Designing a minibinder against an archaeal hydrogenase maturation protease

The chemical problem at this site is to cover a greasy helix that has charged edges. Aromatic and leucine side chains offer a nonpolar surface, but acidic residues and lysines lie close beside them, so a binder has to bury the one without stranding the others. The target is a hydrogenase maturation protease from Archaea, possibly a single domain of it, and the binder is a helical protein of 79 residues.

Target sequence: MRVLVFGNPVAERDSSAVKIADMLEGKLAGIEFVRFDTAEDLEKEGSEVAIMDAVAGLRSPRLISLEELELPEKPLTLHGFDLMWNLLLLKKLGKIKKAVIIGVPASRPVKESLPKVRRLLEKLEV

Starting binder sequence: SSELKKAIREILREARNSDPSKFARIFMKFVRLVRDDKDLTLKEKNKLLENIIDRFVKIEERKENGEEVTEEEDEEVFQ

A model of the two together, with the target as the first chain:
């Protein structure tokens, strides 16, 4: 399973997802972490996508659905505006059937998030 | 802003003339422009982008039905 990882490791508040992916690299069978940004062509990743991004104000890792991103009270992923509109267009075009975001806390130590991120990823593996 | 209005006209032209994959790439450039706009509220930004997507989907449906799509049928997205 490809997990598309958003963020910049040199930007402290935008690094949690990349740091967690680096710490888990090669440690989860069947999972490949791929660095991604909103300029890249998400359409080429297939009809079911898994994304990992940081979320402001989040206390522990959780799964965020595309439907949650459409709500006014949606979680604020750091790349969520661009990502949401990309996903919504591709869904409307029939190119994406399912999307899940692994939200990770932006402001907490990444070591605290690792066990939960690992569990979430293991449950998503198909 | 005049920059945004010009970009809206261009994205509507591309919606009539581009295949879905090309439009998706152009749409993302437009999304970034809208994201960074300082005059629109978040609600207005979301409405604009929703309208552009809906227009493209309607254009694609009409093309599949053999219908002609013209510039005159583009309503002002916010008018």

Nothing here is measured in a laboratory: the structures are predicted, and each effect is judged by computation.

At the start, binder helices 2 and 3 lie against the target helix bearing Phe81, Trp85, Leu89 and Leu93. The target's Asp41, Glu43 and Asp82 supply negative charge nearby, and its Lys92 positive charge. In each round a script makes substitutions in the incumbent, the best design so far, and the variant is compared with it. All substitutions are in the binder.

Round 1. With p.Lys38Pro, p.Glu44Gln and p.Glu73Gly, the predicted effect is neutral. None of these positions holds a lasting contact with the target, before or after. Elsewhere, binder Phe56 settles against target Leu89, while binder Asp54 loses its salt bridge to target Lys92. The starting design remains the incumbent.

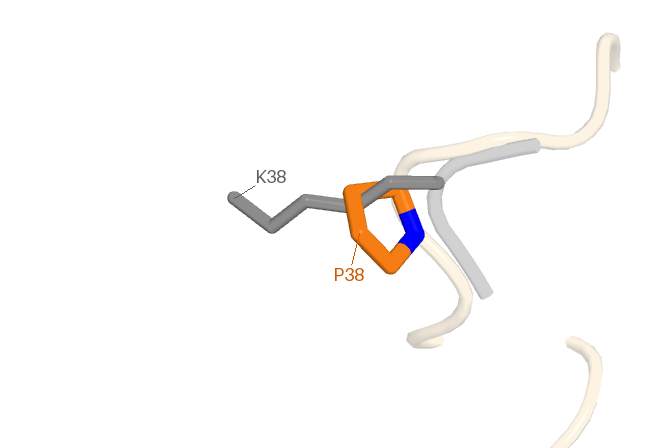
The site of p.Lys38Pro, with the old side chain in gray and the new one in orange; target residues, blue in these close-ups, are too distant to appear here. Each close-up shows one of several predicted models, with close polar atoms joined by dashes; a bond that most other predictions lack is treated as absent in the text.

Round 2. The pair p.Ala24Glu and p.Arg55Lys is favored by the calculation. Binder Ala24 only grazes the target, whereas the longer glutamate rests against target Asp41, Leu42, Asn86 and Leu90, and hydrogen bonds to Asn86 and the backbone of Leu42 and Glu43. These interactions apparently outweigh having target Asp41 and Glu43 as like-charged neighbors. They come with losses at binder Ser21, Phe23 and Arg32, the last giving up its salt bridge to target Asp82. Position 55 stays clear of the target, making Glu24 the likelier cause, although it is not tested alone. Both substitutions are carried forward.

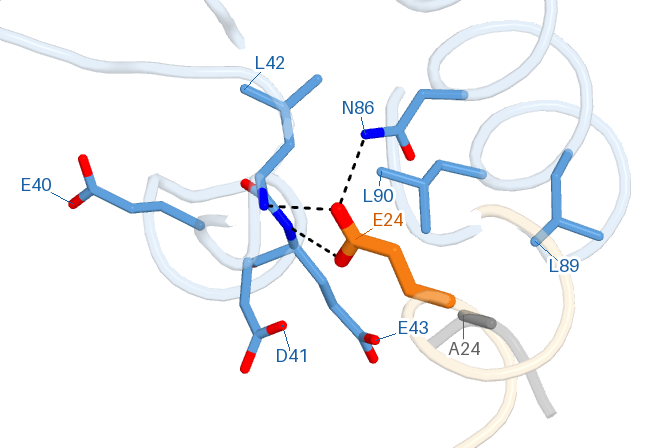
p.Ala24Glu beside target Asp41, Leu42, Glu43, Asn86 and Leu90.

Round 3. A variant carrying p.Glu24Lys, p.Met28Asn and p.Lys45Tyr underperforms badly in silico. Lysine would seem to suit an acidic patch, yet it replaces the glutamate's network with a hydrogen bond to the backbone of target Glu40, and binder Arg25 loses its salt bridge to target Asp41. Binder Asn28 hydrogen bonds to target Asn86 but lacks the methionine's packing there and at Asp82. The new tyrosine's contact with target Phe81 evidently does not compensate, and the incumbent stays.

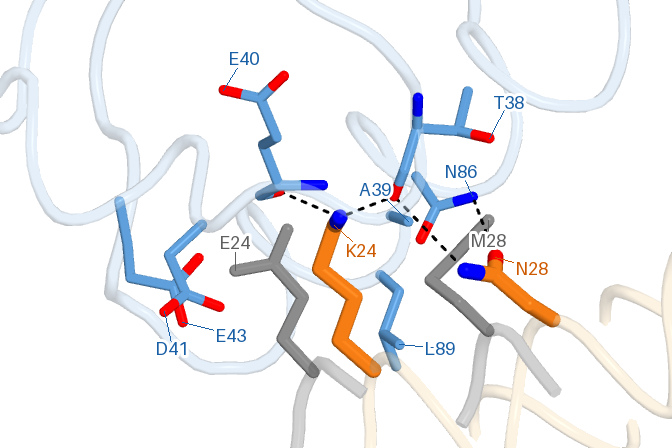
p.Glu24Lys and p.Met28Asn near target Glu40, Asp41, Glu43 and Asn86.

Round 4. Together, p.Glu24Leu, p.Arg35Tyr and p.Leu42Met are strongly disfavored by the calculation. Binder Leu24 touches target Asn86 and Leu89, but its side chain cannot hydrogen bond. Binder Tyr35 keeps contact with target Phe81 and hydrogen bonds to Trp85, at the cost of the arginine's salt bridge to Asp82. Binder Met42 leaves target Phe81. The whole pose shifts, perhaps because polar anchors at both ends of helix 2 are gone, and nothing is kept.

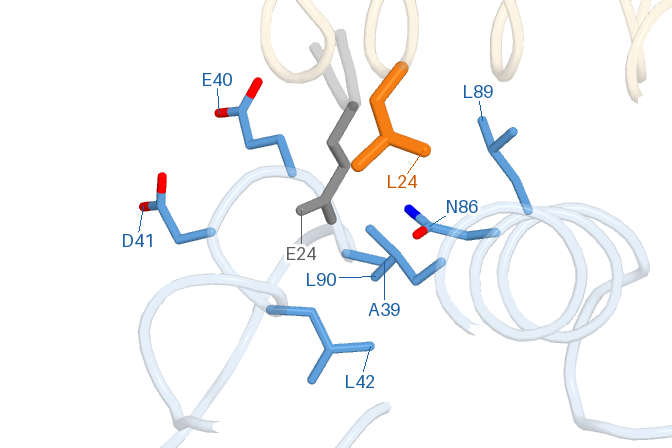
p.Glu24Leu among target Asp41, Leu42, Asn86, Leu89 and Leu90.

Round 5. For p.Phe23Tyr, p.Val31Glu and p.Leu49Phe, the predicted effect is strongly negative. Binder Val31 normally sits against target Phe81 and Trp85. Glutamate abandons those rings and brings its charge close to target Asp82, hydrogen bonding to Asn86 while binder Glu24 loses that partner. This seems the most probable source of harm, since binder Phe49 retains the leucine's aromatic partners and Tyr23 gains contact with target Leu93. The incumbent holds.

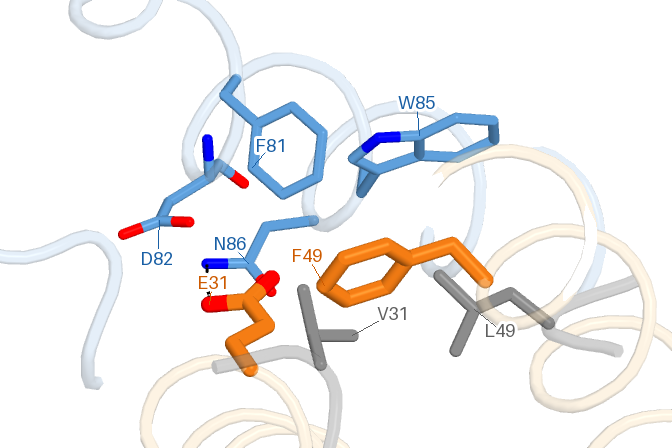
p.Val31Glu and p.Leu49Phe facing target Phe81, Asp82, Trp85 and Asn86.

Round 6. The combination of p.Phe27Met, p.Leu49Trp and p.Val57Tyr falls far short of the incumbent in silico and is dropped. The variant cannot be placed reliably on the target, so only the old contacts are informative. Binder Phe27 covers target Trp85 and Leu89, Leu49 meets target Phe81 and Trp85, and Val57 touches target Lys92. Removing one ring while adding bulky ones elsewhere may spoil the fit of this surface.

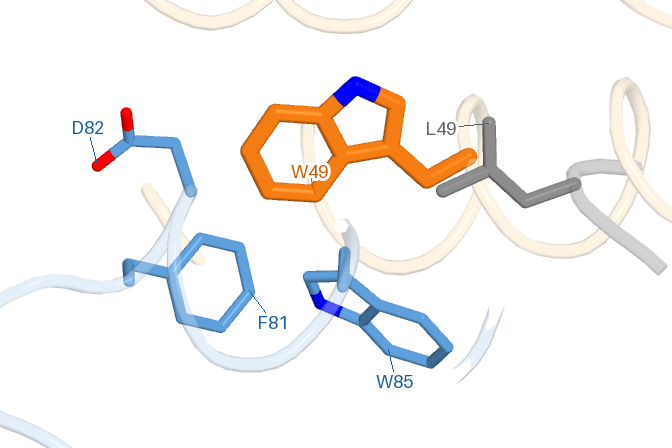
p.Leu49Trp with target Phe81, Asp82 and Trp85.

Round 7. Introducing p.Asn51Arg and p.Phe78Leu makes no appreciable difference to the calculation. Neither the old nor the new side chains engage the target consistently, which probably explains why such different chemistry is tolerated. The incumbent is unchanged.

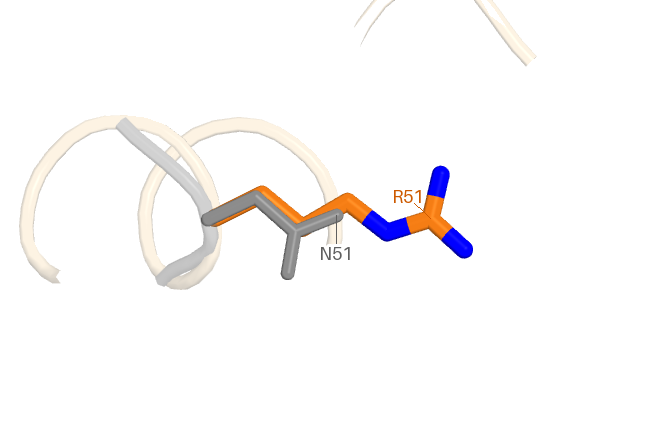
The site of p.Asn51Arg, with no target residue near enough to draw.

Round 8. With p.Glu24Ala and p.Phe56Leu, the design underperforms in silico. Restoring alanine removes the hydrogen bonds to the target backbone and Asn86, leaving only glancing contact. That supports the reading of round 2, but binder position 56 also loses its hold on target Leu89, so the cost may be shared. Neither substitution is retained.

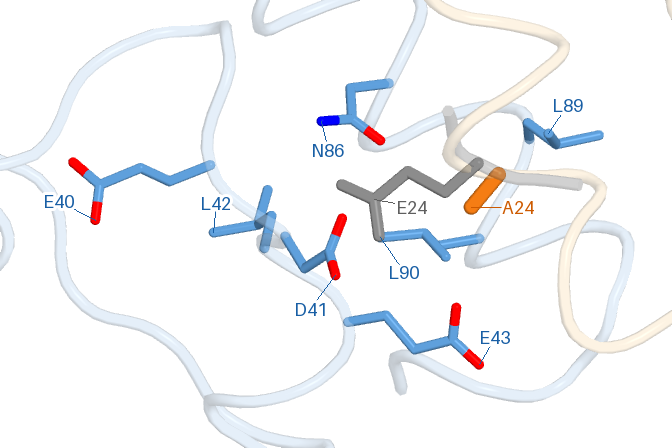
p.Glu24Ala opposite target Leu42, Glu43, Asn86, Leu89 and Leu90.

Round 9. The predicted effect of p.Asp36Asn and p.Glu60Arg is negligible. Binder position 36 is out of contact in either form. Binder Arg60 lies along target Leu93, as the glutamate does, and adds a hydrogen bond to its backbone. A bond at the rim, where water competes, may be worth little. The incumbent stays.

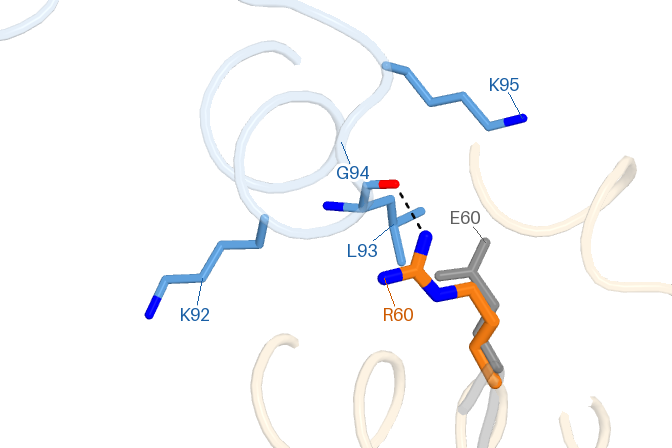
p.Glu60Arg near target Lys92, Leu93, Gly94 and Lys95.

Round 10. The calculation heavily disfavors p.Arg25Lys, p.Ile53Asn and p.Asp54Ile. Binder Lys25 preserves the salt bridge to target Asp41. The larger changes are on helix 3, where binder Ile53 spans target Trp85, Leu88, Leu89 and Lys92, but the polar asparagine reaches only Leu89 and Lys92. Binder Ile54 cannot replace the aspartate's salt bridge to target Lys92. Lost nonpolar cover and lost charge pairing could both contribute, and the variant is discarded.

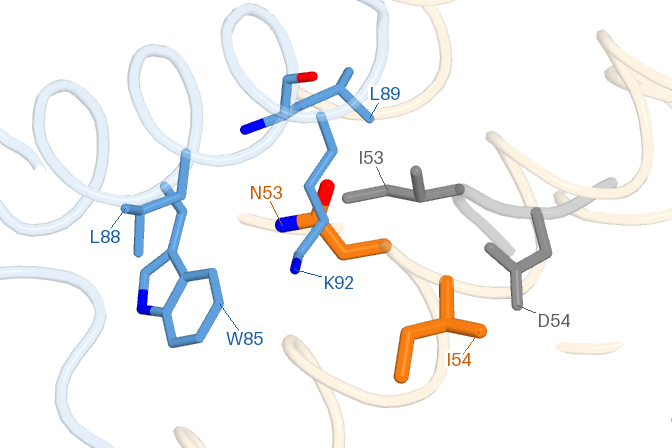
p.Ile53Asn and p.Asp54Ile against target Trp85, Leu88, Leu89 and Lys92.

Round 11. For p.Glu24Asn, p.Phe56Leu and p.Glu60Gly, the predicted effect is negative. Asparagine is polar but shorter than glutamate, and it touches target Leu90 without reproducing the hydrogen bonds, suggesting that polarity alone is insufficient at binder position 24. Binder Leu56 only brushes target Leu89, and Gly60 has no side chain to offer target Leu93. The incumbent is retained.

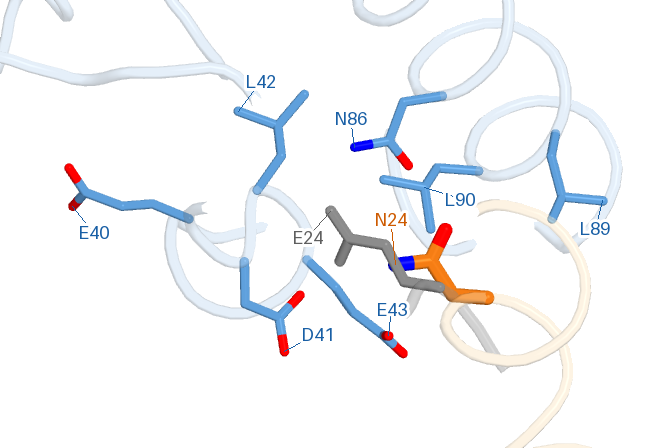
p.Glu24Asn alongside target Leu42, Glu43, Asn86 and Leu90.

Round 12. The set p.Val31Lys, p.Arg35Tyr and p.Ile53Tyr underperforms by a wide margin in silico, and is not kept. No dependable binding arrangement emerges. The set puts a charge where binder Val31 meets target Phe81 and Trp85, removes the arginine that pairs with target Asp82, and introduces a large ring where binder Ile53 fits among the target's leucines. Any of these could be responsible.

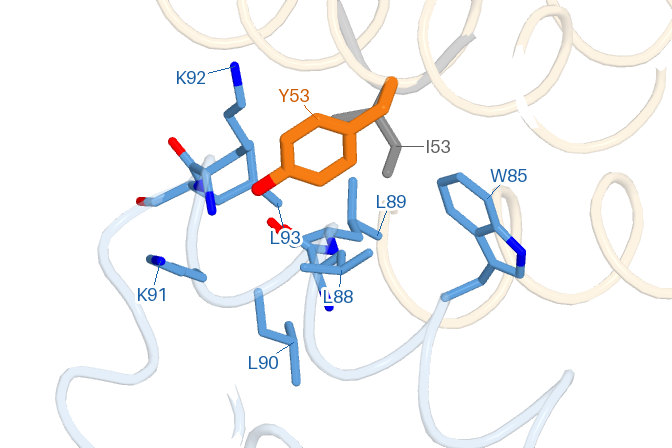
p.Ile53Tyr, with the variant overlaid on the earlier design's pose, near target Trp85, Leu88, Leu89 and Lys92.

Round 13. Combining p.Phe27Leu with p.Asn46Ala has a large negative predicted effect. Again the binder's position is too uncertain to read new contacts. In the incumbent, which stays, binder Phe27 and Asn46 both touch target Trp85. Shrinking them together plausibly leaves the indole poorly enclosed, even though both replacements are nonpolar and comfortable in a helix.

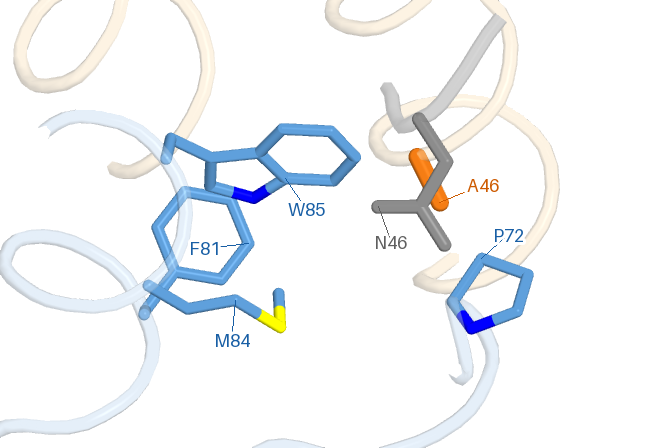
p.Asn46Ala near target Pro72, Phe81, Met84 and Trp85.

Round 14. A design with p.Leu48Ile, p.Lys58Arg and p.Glu60Arg outperforms the incumbent in silico. Binder Arg60 keeps contact with target Leu93 and now forms a salt bridge to target Glu43, despite the nearby positive charge of target Lys95. Binder Lys45 and Val57 gain contact with target Phe81 and Leu93 respectively, and binder Asn46 hydrogen bonds to target Trp85. The same arginine brings neither this bridge nor a gain in round 9, so it cannot take sole credit. Positions 48 and 58 remain off the interface, and the contacts do not show how they might help. All three substitutions enter the new incumbent.

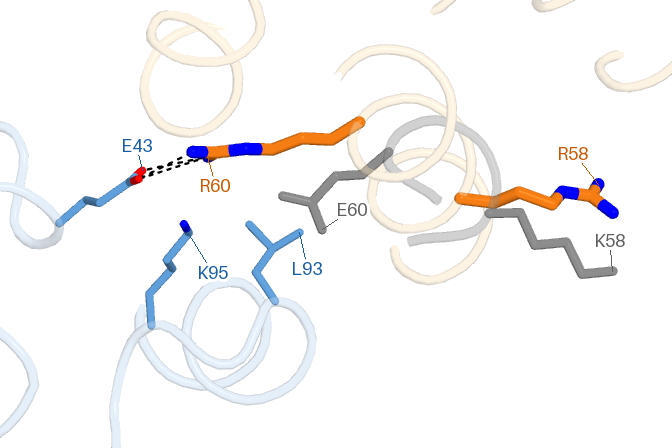
p.Glu60Arg and p.Lys58Arg, shown with target Glu43, Leu93 and Lys95.

Round 15. The substitutions p.Val31Ile, p.Arg32Leu and p.Leu42Phe are disfavored by the calculation. Binder Ile31 extends its contacts to target Asp82 and Asn86, and Phe42 spreads from target Phe81 onto the stretch from Pro72 to Pro75. Binder Leu32, however, forfeits the arginine's hydrogen bonds to the side chain and backbone of target Thr38. Either that loss outweighs the added packing or the extra bulk is itself unhelpful. The incumbent stands.

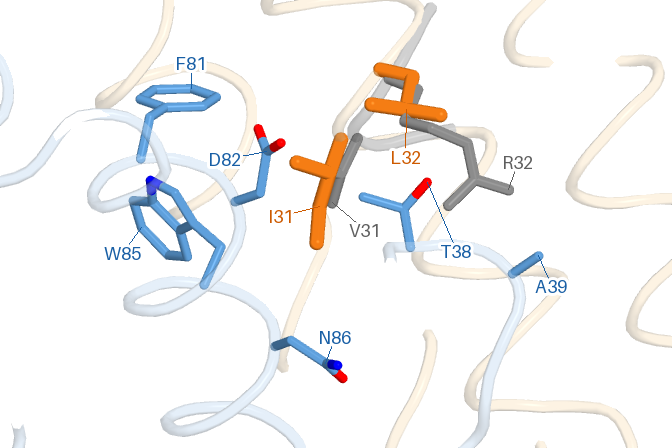
p.Val31Ile and p.Arg32Leu near target Thr38, Phe81, Asp82, Trp85 and Asn86.

Round 16. With p.Glu24Lys and p.Leu49Pro, the predicted effect is sharply negative. This time binder Lys24 does form salt bridges to target Asp41 and Glu43, but the glutamate's hydrogen bonds disappear, as does the bridge from binder Arg25. Proline probably distorts helix 3: position 49 and binder Leu42 both lose target Phe81, and binder Asn46 loses its hydrogen bond to target Trp85. That makes the lysine hard to judge, and neither substitution is kept.

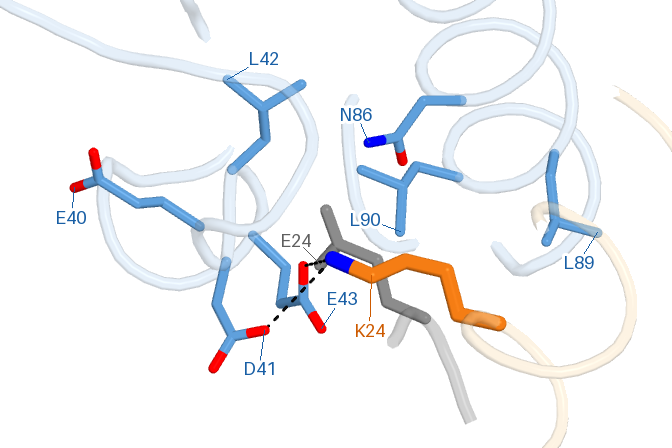
p.Glu24Lys beside target Asp41, Glu43, Asn86 and Leu89.

Round 17. The variant with p.Phe27Ser, p.Glu50Gln and p.Arg60Lys greatly underperforms in silico. Small, polar Ser27 loses target Trp85 and scarcely reaches Leu89. Binder Gln50 still touches target Trp85, while Lys60 stays on target Leu93 without the salt bridge to Glu43. Binder Asn46, Ile53 and Val57 also lose interactions. The missing ring is the leading suspect, given rounds 6 and 13, though it is never removed alone. The incumbent remains.

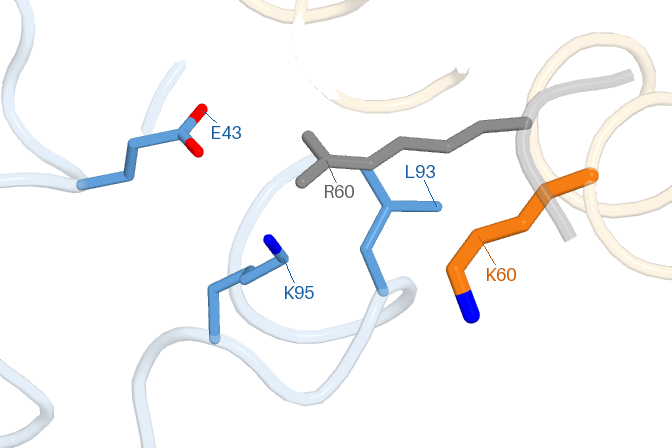
p.Arg60Lys with target Glu43, Leu93 and Lys95.

Round 18. The calculation is indifferent to p.Phe30Leu and p.Ile52Leu. Both stay hydrophobic, and neither position makes sustained contact with the target. Binder Val31 picks up contact with target Asp82, to no evident benefit, and the incumbent is unchanged.

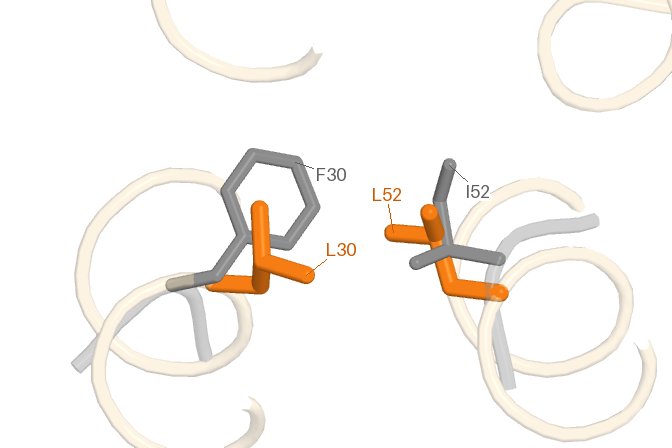
p.Phe30Leu and p.Ile52Leu, with no target residue close enough to show.

The best design overall is that of round 14, carrying p.Ala24Glu, p.Leu48Ile, p.Arg55Lys, p.Lys58Arg and p.Glu60Arg. It outperforms the starting design in silico and its interface is predicted with confidence, although whether it really binds is unknown.

Final binder sequence: SSELKKAIREILREARNSDPSKFERIFMKFVRLVRDDKDLTLKEKNKILENIIDKFVRIRERKENGEEVTEEEDEEVFQ

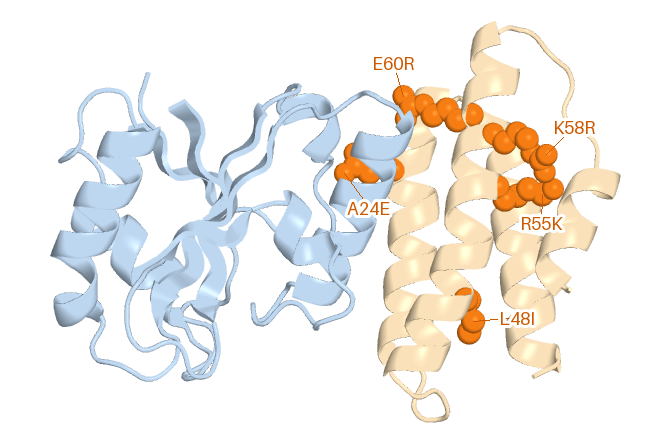
The final complex, with the target in pale blue, the binder in pale orange and side chains that differ from the start as orange spheres.

Because the substitutions come in groups, what this target wants has to be inferred from patterns. The predictions favor a closely fitted nonpolar center over target Phe81, Trp85 and Leu89: an aromatic ring at binder position 27 and modest aliphatic side chains at 31, 49 and 53, supported by Met28, Leu42 and Asn46.

Around that center, they favor specific polar partners. Glutamate at binder position 24 reaches the target backbone and Asn86, and no variant with alanine, asparagine, leucine or lysine there matches it. Binder arginines at 25, 32 and 35 engage target Asp41, Thr38 and Asp82 respectively, and binder Asp54 pairs with target Lys92. Arginine at 60 can bridge to target Glu43, though its benefit seems to depend on context.

The predictions argue against removing the ring at 27, putting charged or polar residues at 31 or 53, placing proline or large aromatics in the contact face of helix 3, and trading hydrogen bonds at the rim for hydrophobic bulk.